# Nanobody mutations at a glycosyltransferase surface

A tyrosine on a β-strand was the most distinctive residue of the target site, meeting the starting binder through both its ring and its hydroxyl group. The target was a glycosyltransferase family 2 protein from Phocaeicola coprocola, possibly a single domain of it, and the binder was a 123-residue nanobody. All structures and effects on binding were computed, and none was measured.

Target sequence: MKLSIIVPMCNSEKYIRTCLDSLVKQDLCIDDYEIIIINYGSSDNSEEIVKEYMKQYPQILLYSQENGGQSKARNKGISLARGQYVCLVHSPYN

Starting nanobody: QVQLQESGGGLVQAGDSLRLSCAASGRISSTNPMGWFRQAPGKEREFVAASGWKTYYADSVKGRFTISRNNAKNTVYLQMNSLKPEDTAVYYCVAADYTIYGRGYRPSDFPYWGQGTQVTVSS

The predicted pose of the binder on its target:
């Protein structure tokens, strides 16, 4: 596992498809990277959109927790990361 | 903070059954995973089974072990049938306070661990 991509997500239904489309096009083997989505209390379609992508992209991992803020979600994602390198994705809509 | 208490371990003969129980001190939502890892002497911890959004089994126990859950009691059970000497291990109850979607569980996915209960299967 070379790369872990951390994506904190809350109420991001208008953004998350574009984000995931760009993230799944990494120039790495599927076993060399992971996309860790930390859903923290979305009330829109964000979670369902991610679940749709997970059907085709097994490198996408989804963790859903109550809304404790973006920093807690980011820290949870870092604690779950297995990659030699960690990349943090910041949502412009939170 | 969730505390986990295992029970039901012991010494049995190959082919026997055991039932492990694990009670949680705090409420765990039905989609938040509760499950079991095990560690044999000299080996790393390995996933056994978990019940949460979906139920998963390790290939080595599928068809022999059954996980079940009483959400009202915050308790998870592991029915272990057709036990083999290679099932000998310390069995740890595990839980998370978030829902995990996707493939396979790892030890790092679980913030809460019990103290473990010994299962010994003699031939």
């Amino acid at each position: 596992m070379k790369l872990s991509i951390i994506v904190p997500m809350c109420n991001s239904e208008k953004y998350i498809r574009t984000c995931l489309d760009s993230l799944v096009k990494q120039d790495l083997c599927i076993d060399d990277y992971e996309i860790i989505i930390i859903n923290y209390g979305s009330s829109d379609n964000s979670e369902e959109i991610v679940k749709e992508y997970m059907k085709q992209y097994p490198q996408i991992l989804l963790y859903s927790q109550e809304n404790g803020g973006q920093s807690k979600a980011r820290n949870k994602g870092i604690s779950l990361a297995r990659g030699q390198y960690v990349c943090l994705v910041h949502s412009p809509y939170n | 903070q969730v505390q986990l208490q295992e029970s039901g371990g012991g010494l049995v003969q190959a082919g026997d059954s055991l039932r492990l129980s694990c009670a949680a001190s705090g409420r765990i939502s039905s989609t938040n995973p509760m499950g079991w890892f095990r560690q044999a002497p000299g080996k790393e911890r390995e996933f056994v089974a978990a019940s949460g959004w979906k139920t998963y089994y390790a290939d080595s126990v599928k068809g022999r072990f059954t996980i079940s859950r009483n959400n009202a009691k915050n308790t998870v059970y592991l029915q272990m049938n057709s036990l083999k000497p290679e099932d000998t291990a310390v069995y740890y109850c595990v839980a998370a306070d978030y829902t995990i979607y996707g493939r396979g569980y790892r030890p790092s996915d679980f913030p809460y661990w019990g103290q473990g209960t010994q299962v010994t299967v003699s031939s």

Residues were numbered sequentially along each chain, without an antibody numbering scheme. The tyrosine was target Y63, on a strand that included L61 to Q65. Nearby helices presented E47, K51 and M54 in one region and K76, S79 and L80 in another. The nanobody engaged this surface through CDR3, with its T99 and Y101 forming backbone hydrogen bonds to target S64 and L62, respectively. Each step mutated the working design, the best sequence up to that point, and was compared with it.

## CDR3 along the target strand

The first step was Y101->P. Besides its backbone bond, binder Y101 rested against target E47, K51, M54 and L62. The mutation appeared to compromise predicted binding and was dropped. The variant could not be placed reliably on the target. Proline has neither an amide hydrogen nor a long side chain, so it probably disturbed both the strand pairing and the contact with the helix.

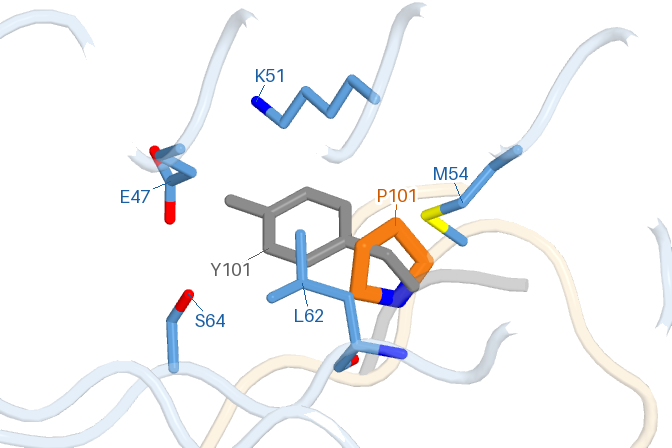
Y101->P overlaid on the earlier pose near target E47, K51, M54 and L62, with the old side chain in gray, the new one in orange and target residues in blue. The close-ups each come from a single predicted structure, whose polar contacts are dashed; the discussion ignores those that don't recur across predictions.

The next step combined I100->F/Y101->A/G102->Q/D109->Y. Binder I100 and D109 lay against target Y63, D109 also hydrogen-bonded to it, Y101 bridged strand and helix, and G102 grazed target M54. With these mutations introduced, binding was predicted to weaken, and the set was discarded. No dependable pose emerged, and the loss could not be assigned to any one change.

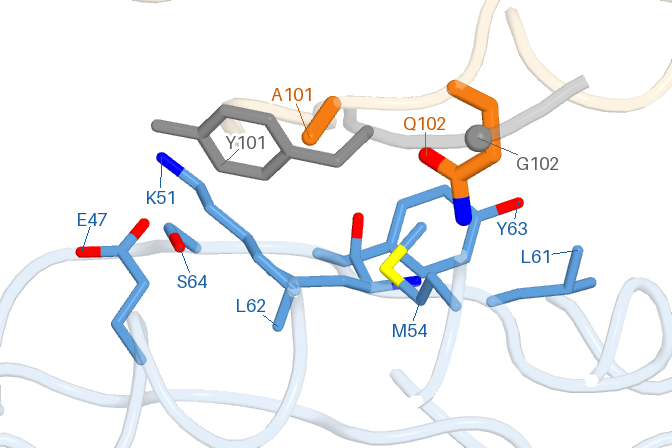
Y101->A/G102->Q beside target E47, K51, M54 and the strand from L61 to S64.

Y98->R replaced a binder ring that touched target Y63, Q65 and K76. Owing to this mutation, the modelled complex weakened, and the starting design was retained. The variant's position on the target was uncertain, although a positive charge beside target K76 was a plausible source of repulsion.

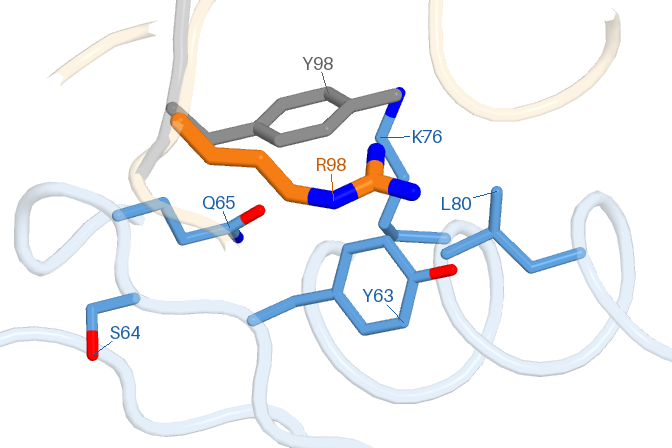
Y98->R overlaid on the earlier pose near target Y63, Q65 and K76.

Y101->M was evaluated next, at the binder position facing target E47, K51, M54 and L62. This variant was predicted to bind more weakly than the working design and was set aside. It also lacked a reliable pose. Methionine can make normal backbone bonds, so the result suggested that the tyrosine side chain itself mattered.

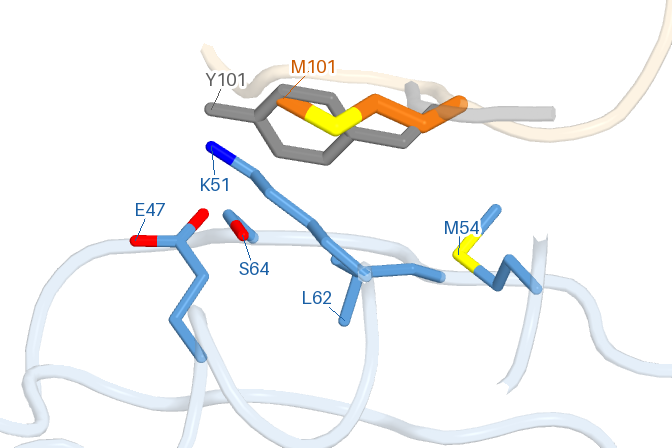
Y101->M beside target E47, K51, M54 and L62.

## Target Y63 and its neighbors

D109->E lengthened the binder carboxylate side chain that touched target Y63 and hydrogen-bonded to it. The mutation appeared to boost predicted binding greatly, and the variant became the working design. E109 kept both interactions, while binder Y101 gained a hydrogen bond to target E47. The extra methylene may have let the carboxylate reach Y63 with less strain, allowing the rest of the loop to settle.

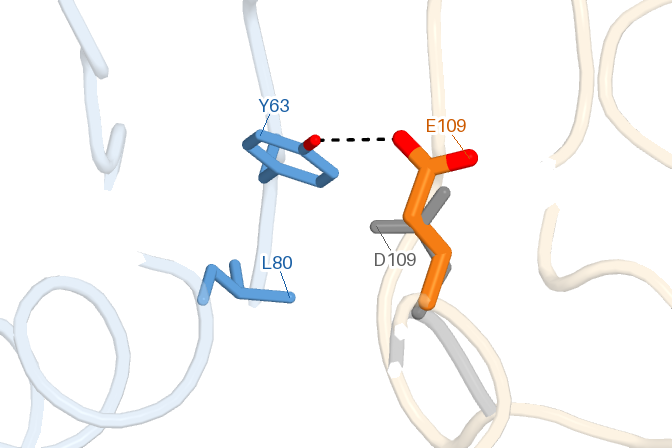
D109->E beside target Y63 and L80.

T99->I altered the binder residue whose backbone paired with target S64. With isoleucine in place, binding was expected to stay about the same, and the mutation was not kept. The backbone bond persisted, I99 lay against S64, and binder E109 reached target L80. The position probably contributed mainly through its backbone, which either β-branched residue could support.

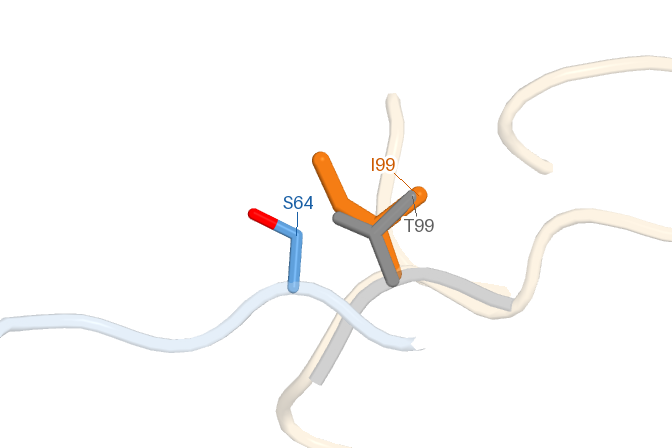
T99->I beside target S64.

Y101->E removed the binder ring that now hydrogen-bonded to target E47 and contacted E47, K51 and L62. The modelled complex weakened sharply as a result, and the tyrosine was retained. No trustworthy pose was obtained. Glutamate offered no aromatic surface and would have brought a negative charge near E47, for which the neighboring K51 apparently did not compensate.

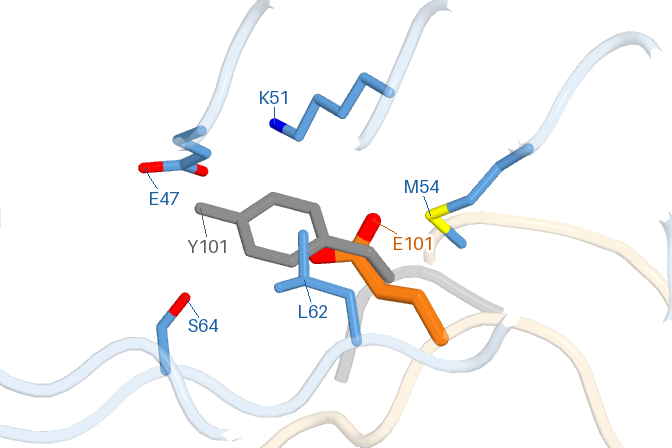
Y101->E beside target E47, K51, M54 and L62.

Y98->L was then evaluated, exchanging the binder ring against target Y63, Q65 and K76 for an aliphatic side chain. This variant was predicted to bind far more strongly than the working design and replaced it. L98 touched the same target residues. Elsewhere, binder Y101 gained contact with target S64, R106 hydrogen-bonded to the backbone of target L80, and E109 came against L80. A compact, uncharged side chain may have let the loop sit closer than tyrosine or arginine allowed.

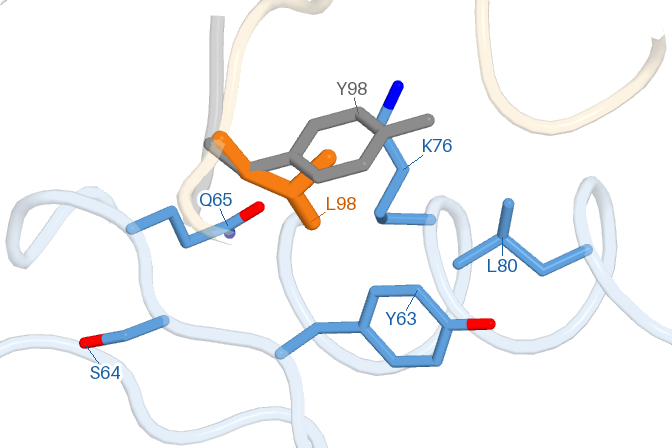
Y98->L beside target Y63, Q65 and K76.

S108->T added a methyl group to a binder residue that only brushed target L80. The mutation appeared neutral in the prediction and was not adopted. T108 remained at the margin of L80, presumably too short to bury much of it.

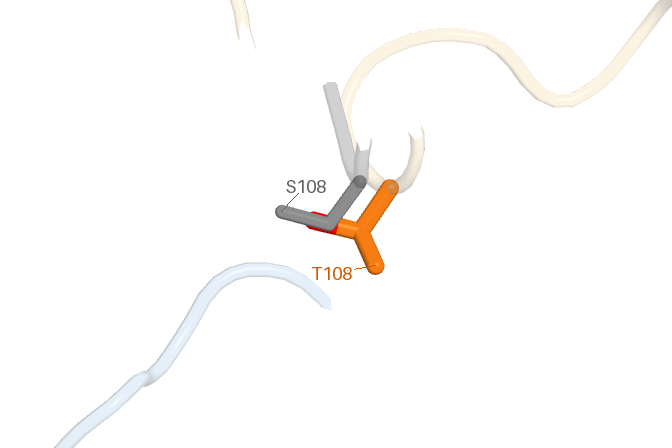
S108->T, with no target residue close enough to be drawn.

I100->F enlarged the binder side chain lying on target Y63. With phenylalanine introduced, binding was predicted to weaken, so isoleucine stayed. F100 touched target L61 as well as Y63, but binder T99 lost a contact with target S64. The ring may have been accommodated at the cost of a close fit along the strand.

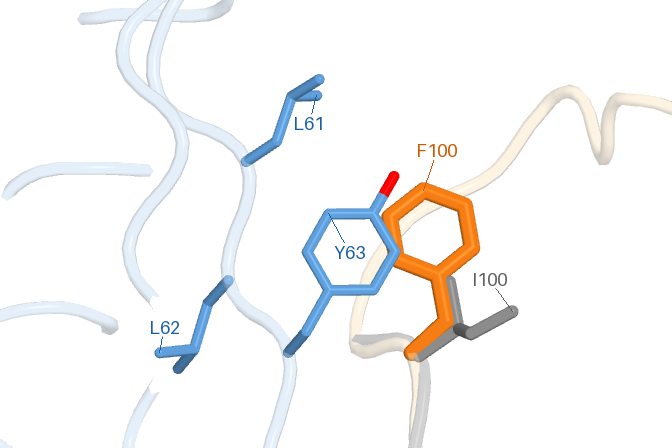
I100->F beside target L61, L62 and Y63.

## The base of CDR3 and the strand contacts

A96->S changed a binder residue at the base of CDR3 that had no persistent contact with the target. The modelled complex held about as well as before, and the working design was unchanged. S96 also stayed clear of the target. Binder T99 and Y101 both lost contact surface with target S64, which suggested that those contacts contributed little.

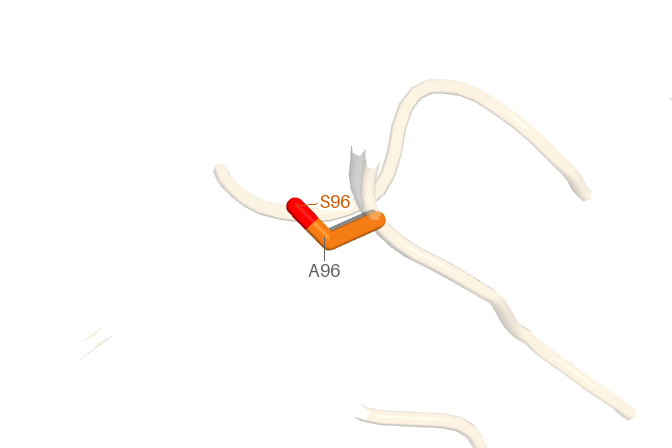
A96->S, with no target residue close enough to be drawn.

The following step evaluated Y101->A, truncating the binder side chain that lay against target E47, K51, L62 and S64. This variant was predicted to bind far more weakly than the working design and was rejected. A101 still touched L62 and kept the backbone bond to it, but no longer reached E47, K51 or S64. Strand pairing alone therefore seemed insufficient. Together with the proline, methionine and glutamate variants, this pointed to a need for a large ring spanning strand and helix.

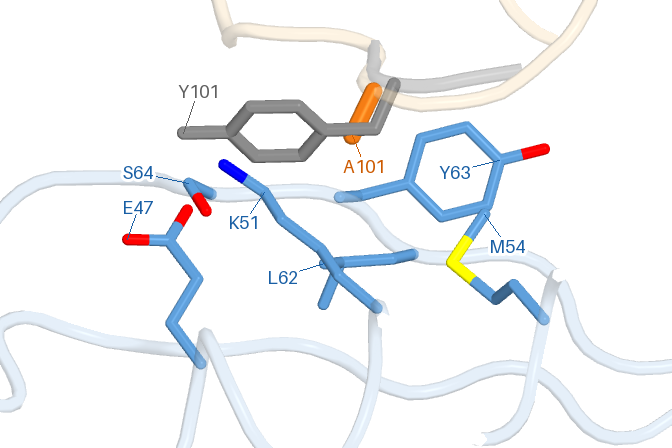
Y101->A beside target E47, K51, L62 and S64.

L98->I moved the branch point of the binder side chain facing target Y63, Q65 and K76. The computed effect on binding was about neutral, and leucine was kept. I98 preserved those contacts and added target S64, consistent with a site that accepted either shape of aliphatic side chain.

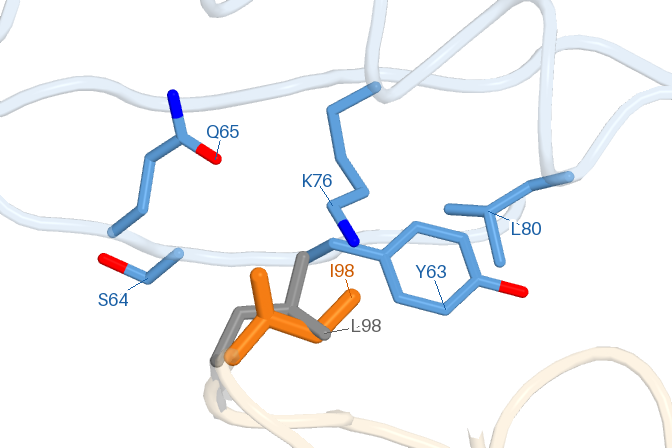
L98->I beside target Y63, S64, Q65 and K76.

## CDR2 and the region around target L80

W53->Y/Y56->E/A96->S/S108->I changed CDR2 and CDR3 together. Binder W53 skimmed target K51, S108 skimmed target L80, and Y56 and A96 had no lasting target contact. With the set introduced, binding was predicted to improve, and all four mutations entered the working design.

I108 now rested on L80, whereas Y53 remained marginal and E56 and S96 stayed clear of the target. Binder Y101 gained contact with target Y63, while the contacts of T99 with target S64 and of E109 with L80 were lost. Hydrophobic contact between I108 and L80 was a plausible explanation, since threonine had not reached as far. However, only A96->S had been tested alone, with a neutral result, so the gain could not be credited to a single mutation.

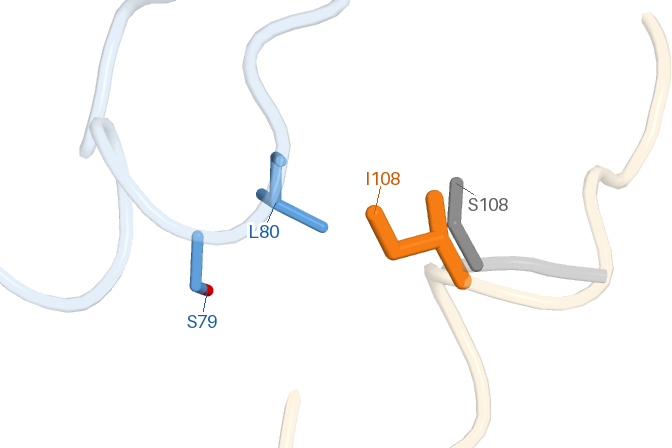
S108->I beside target S79 and L80.

Y53->F/I100->V/R106->P/E109->N followed. Binder Y53 was at the edge of target K51, I100 and E109 lay on target Y63, and E109 hydrogen-bonded to it. Binder R106 formed a salt bridge with target E34 and hydrogen bonds to Y63 and the L80 backbone, while lying against the like-charged target R82. Owing to these mutations, the modelled complex weakened greatly, and none was carried forward.

V100 and N109 kept their predecessors' contacts, but F53 and P106 made no steady ones, and binder Y101 lost touch with Y63. Removal of the arginine's polar network was the most conspicuous change and a likely cause, although it was not isolated.

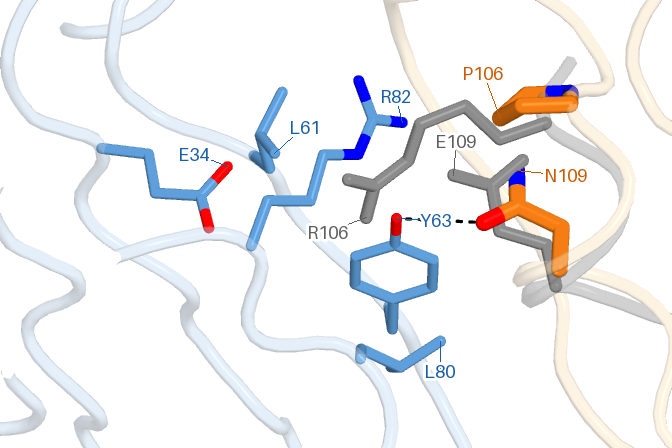
R106->P/E109->N near target E34, Y63, L80 and R82.

## Side chains against target Y63

I100->M was evaluated as an unbranched alternative to the binder isoleucine on target Y63. This variant was predicted to bind more weakly than the working design and was not kept. M100 still touched Y63, while binder Y101 lost contact with that ring and gained a hydrogen bond to target S64. Isoleucine's β-branch favors an extended backbone and may have held this segment in place better than flexible methionine.

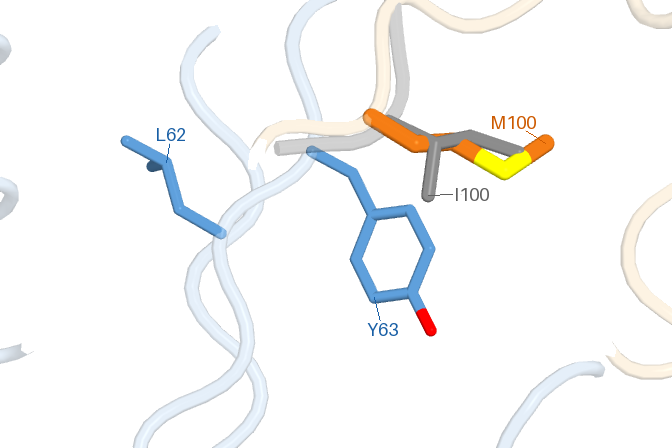
I100->M beside target L62 and Y63.

I100->Y placed a phenolic ring at the same binder position against target Y63. The mutation appeared to compromise predicted binding severely and was discarded. Y100 retained the Y63 contact and binder Y101 gained a hydrogen bond to target S64, but binder R106 lost its bond to the target L80 backbone. The contacts did not readily explain the size of the loss. As with phenylalanine and methionine, a longer side chain without a β-branch seemed to fit poorly.

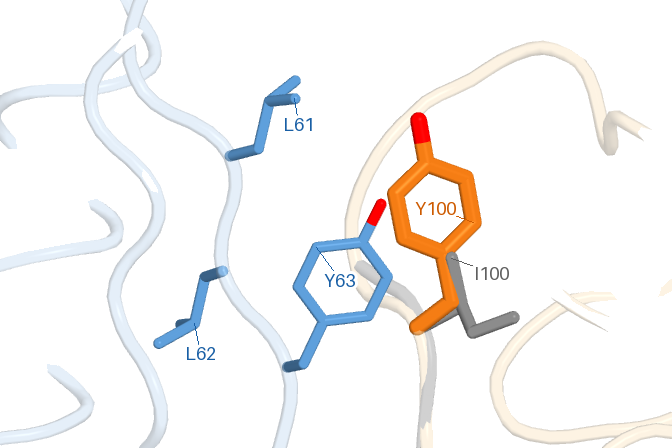
I100->Y beside target L61, L62 and Y63.

L98->V shortened the binder side chain touching target Y63, Q65 and K76. With valine introduced, binding was expected to stay about the same, and leucine was retained. V98 kept Y63 and K76 but no longer reached Q65, and binder R106 lost its hydrogen bond to the target L80 backbone. Neither interaction seemed essential, which also argued against that bond alone explaining the I100->Y result.

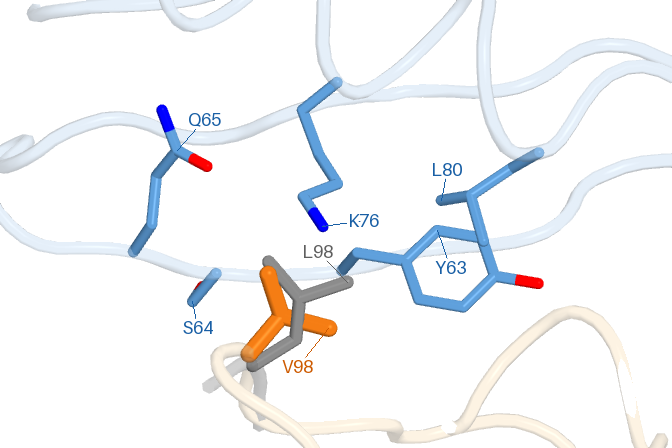
L98->V beside target Y63, Q65 and K76.

## The final complex

The best design carried W53->Y/Y56->E/A96->S/Y98->L/S108->I/D109->E. It was predicted to bind far more strongly than the starting nanobody, and its interface was modelled with confidence.

Final nanobody: QVQLQESGGGLVQAGDSLRLSCAASGRISSTNPMGWFRQAPGKEREFVAASGYKTEYADSVKGRFTISRNNAKNTVYLQMNSLKPEDTAVYYCVASDLTIYGRGYRPIEFPYWGQGTQVTVSS

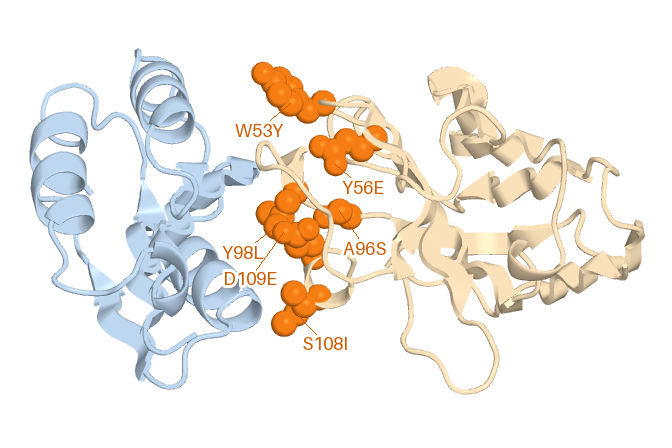
The whole final complex, with the target in pale blue, the binder in pale orange and side chains that differ from the start as orange spheres.

## What the predictions favored at this site

The predictions favored a CDR3 that paired with the target strand through the backbones of binder positions 99 and 101 and surrounded target Y63 with side chains. Tyrosine was preferred at binder position 101, where it spanned target L62, E47 and K51 and hydrogen-bonded to E47. Position 98 suited a compact aliphatic residue, with leucine, isoleucine and valine about equal. Position 100 favored isoleucine, and position 109 favored glutamate over aspartate as a partner for Y63. Position 99 tolerated threonine or isoleucine.

Support was less direct for the other contacts. Binder R106, paired with target E34, and binder I108, against target L80, were removed or introduced only alongside other mutations. The final model's salt bridge from binder D97 to target K76 was never probed.

The predictions argued against proline, alanine, methionine or glutamate at binder position 101, arginine or tyrosine at 98, and phenylalanine, tyrosine or methionine at 100. Added contacts did not by themselves improve predicted binding, and near target Y63 the fit of a side chain appeared to matter more than its bulk.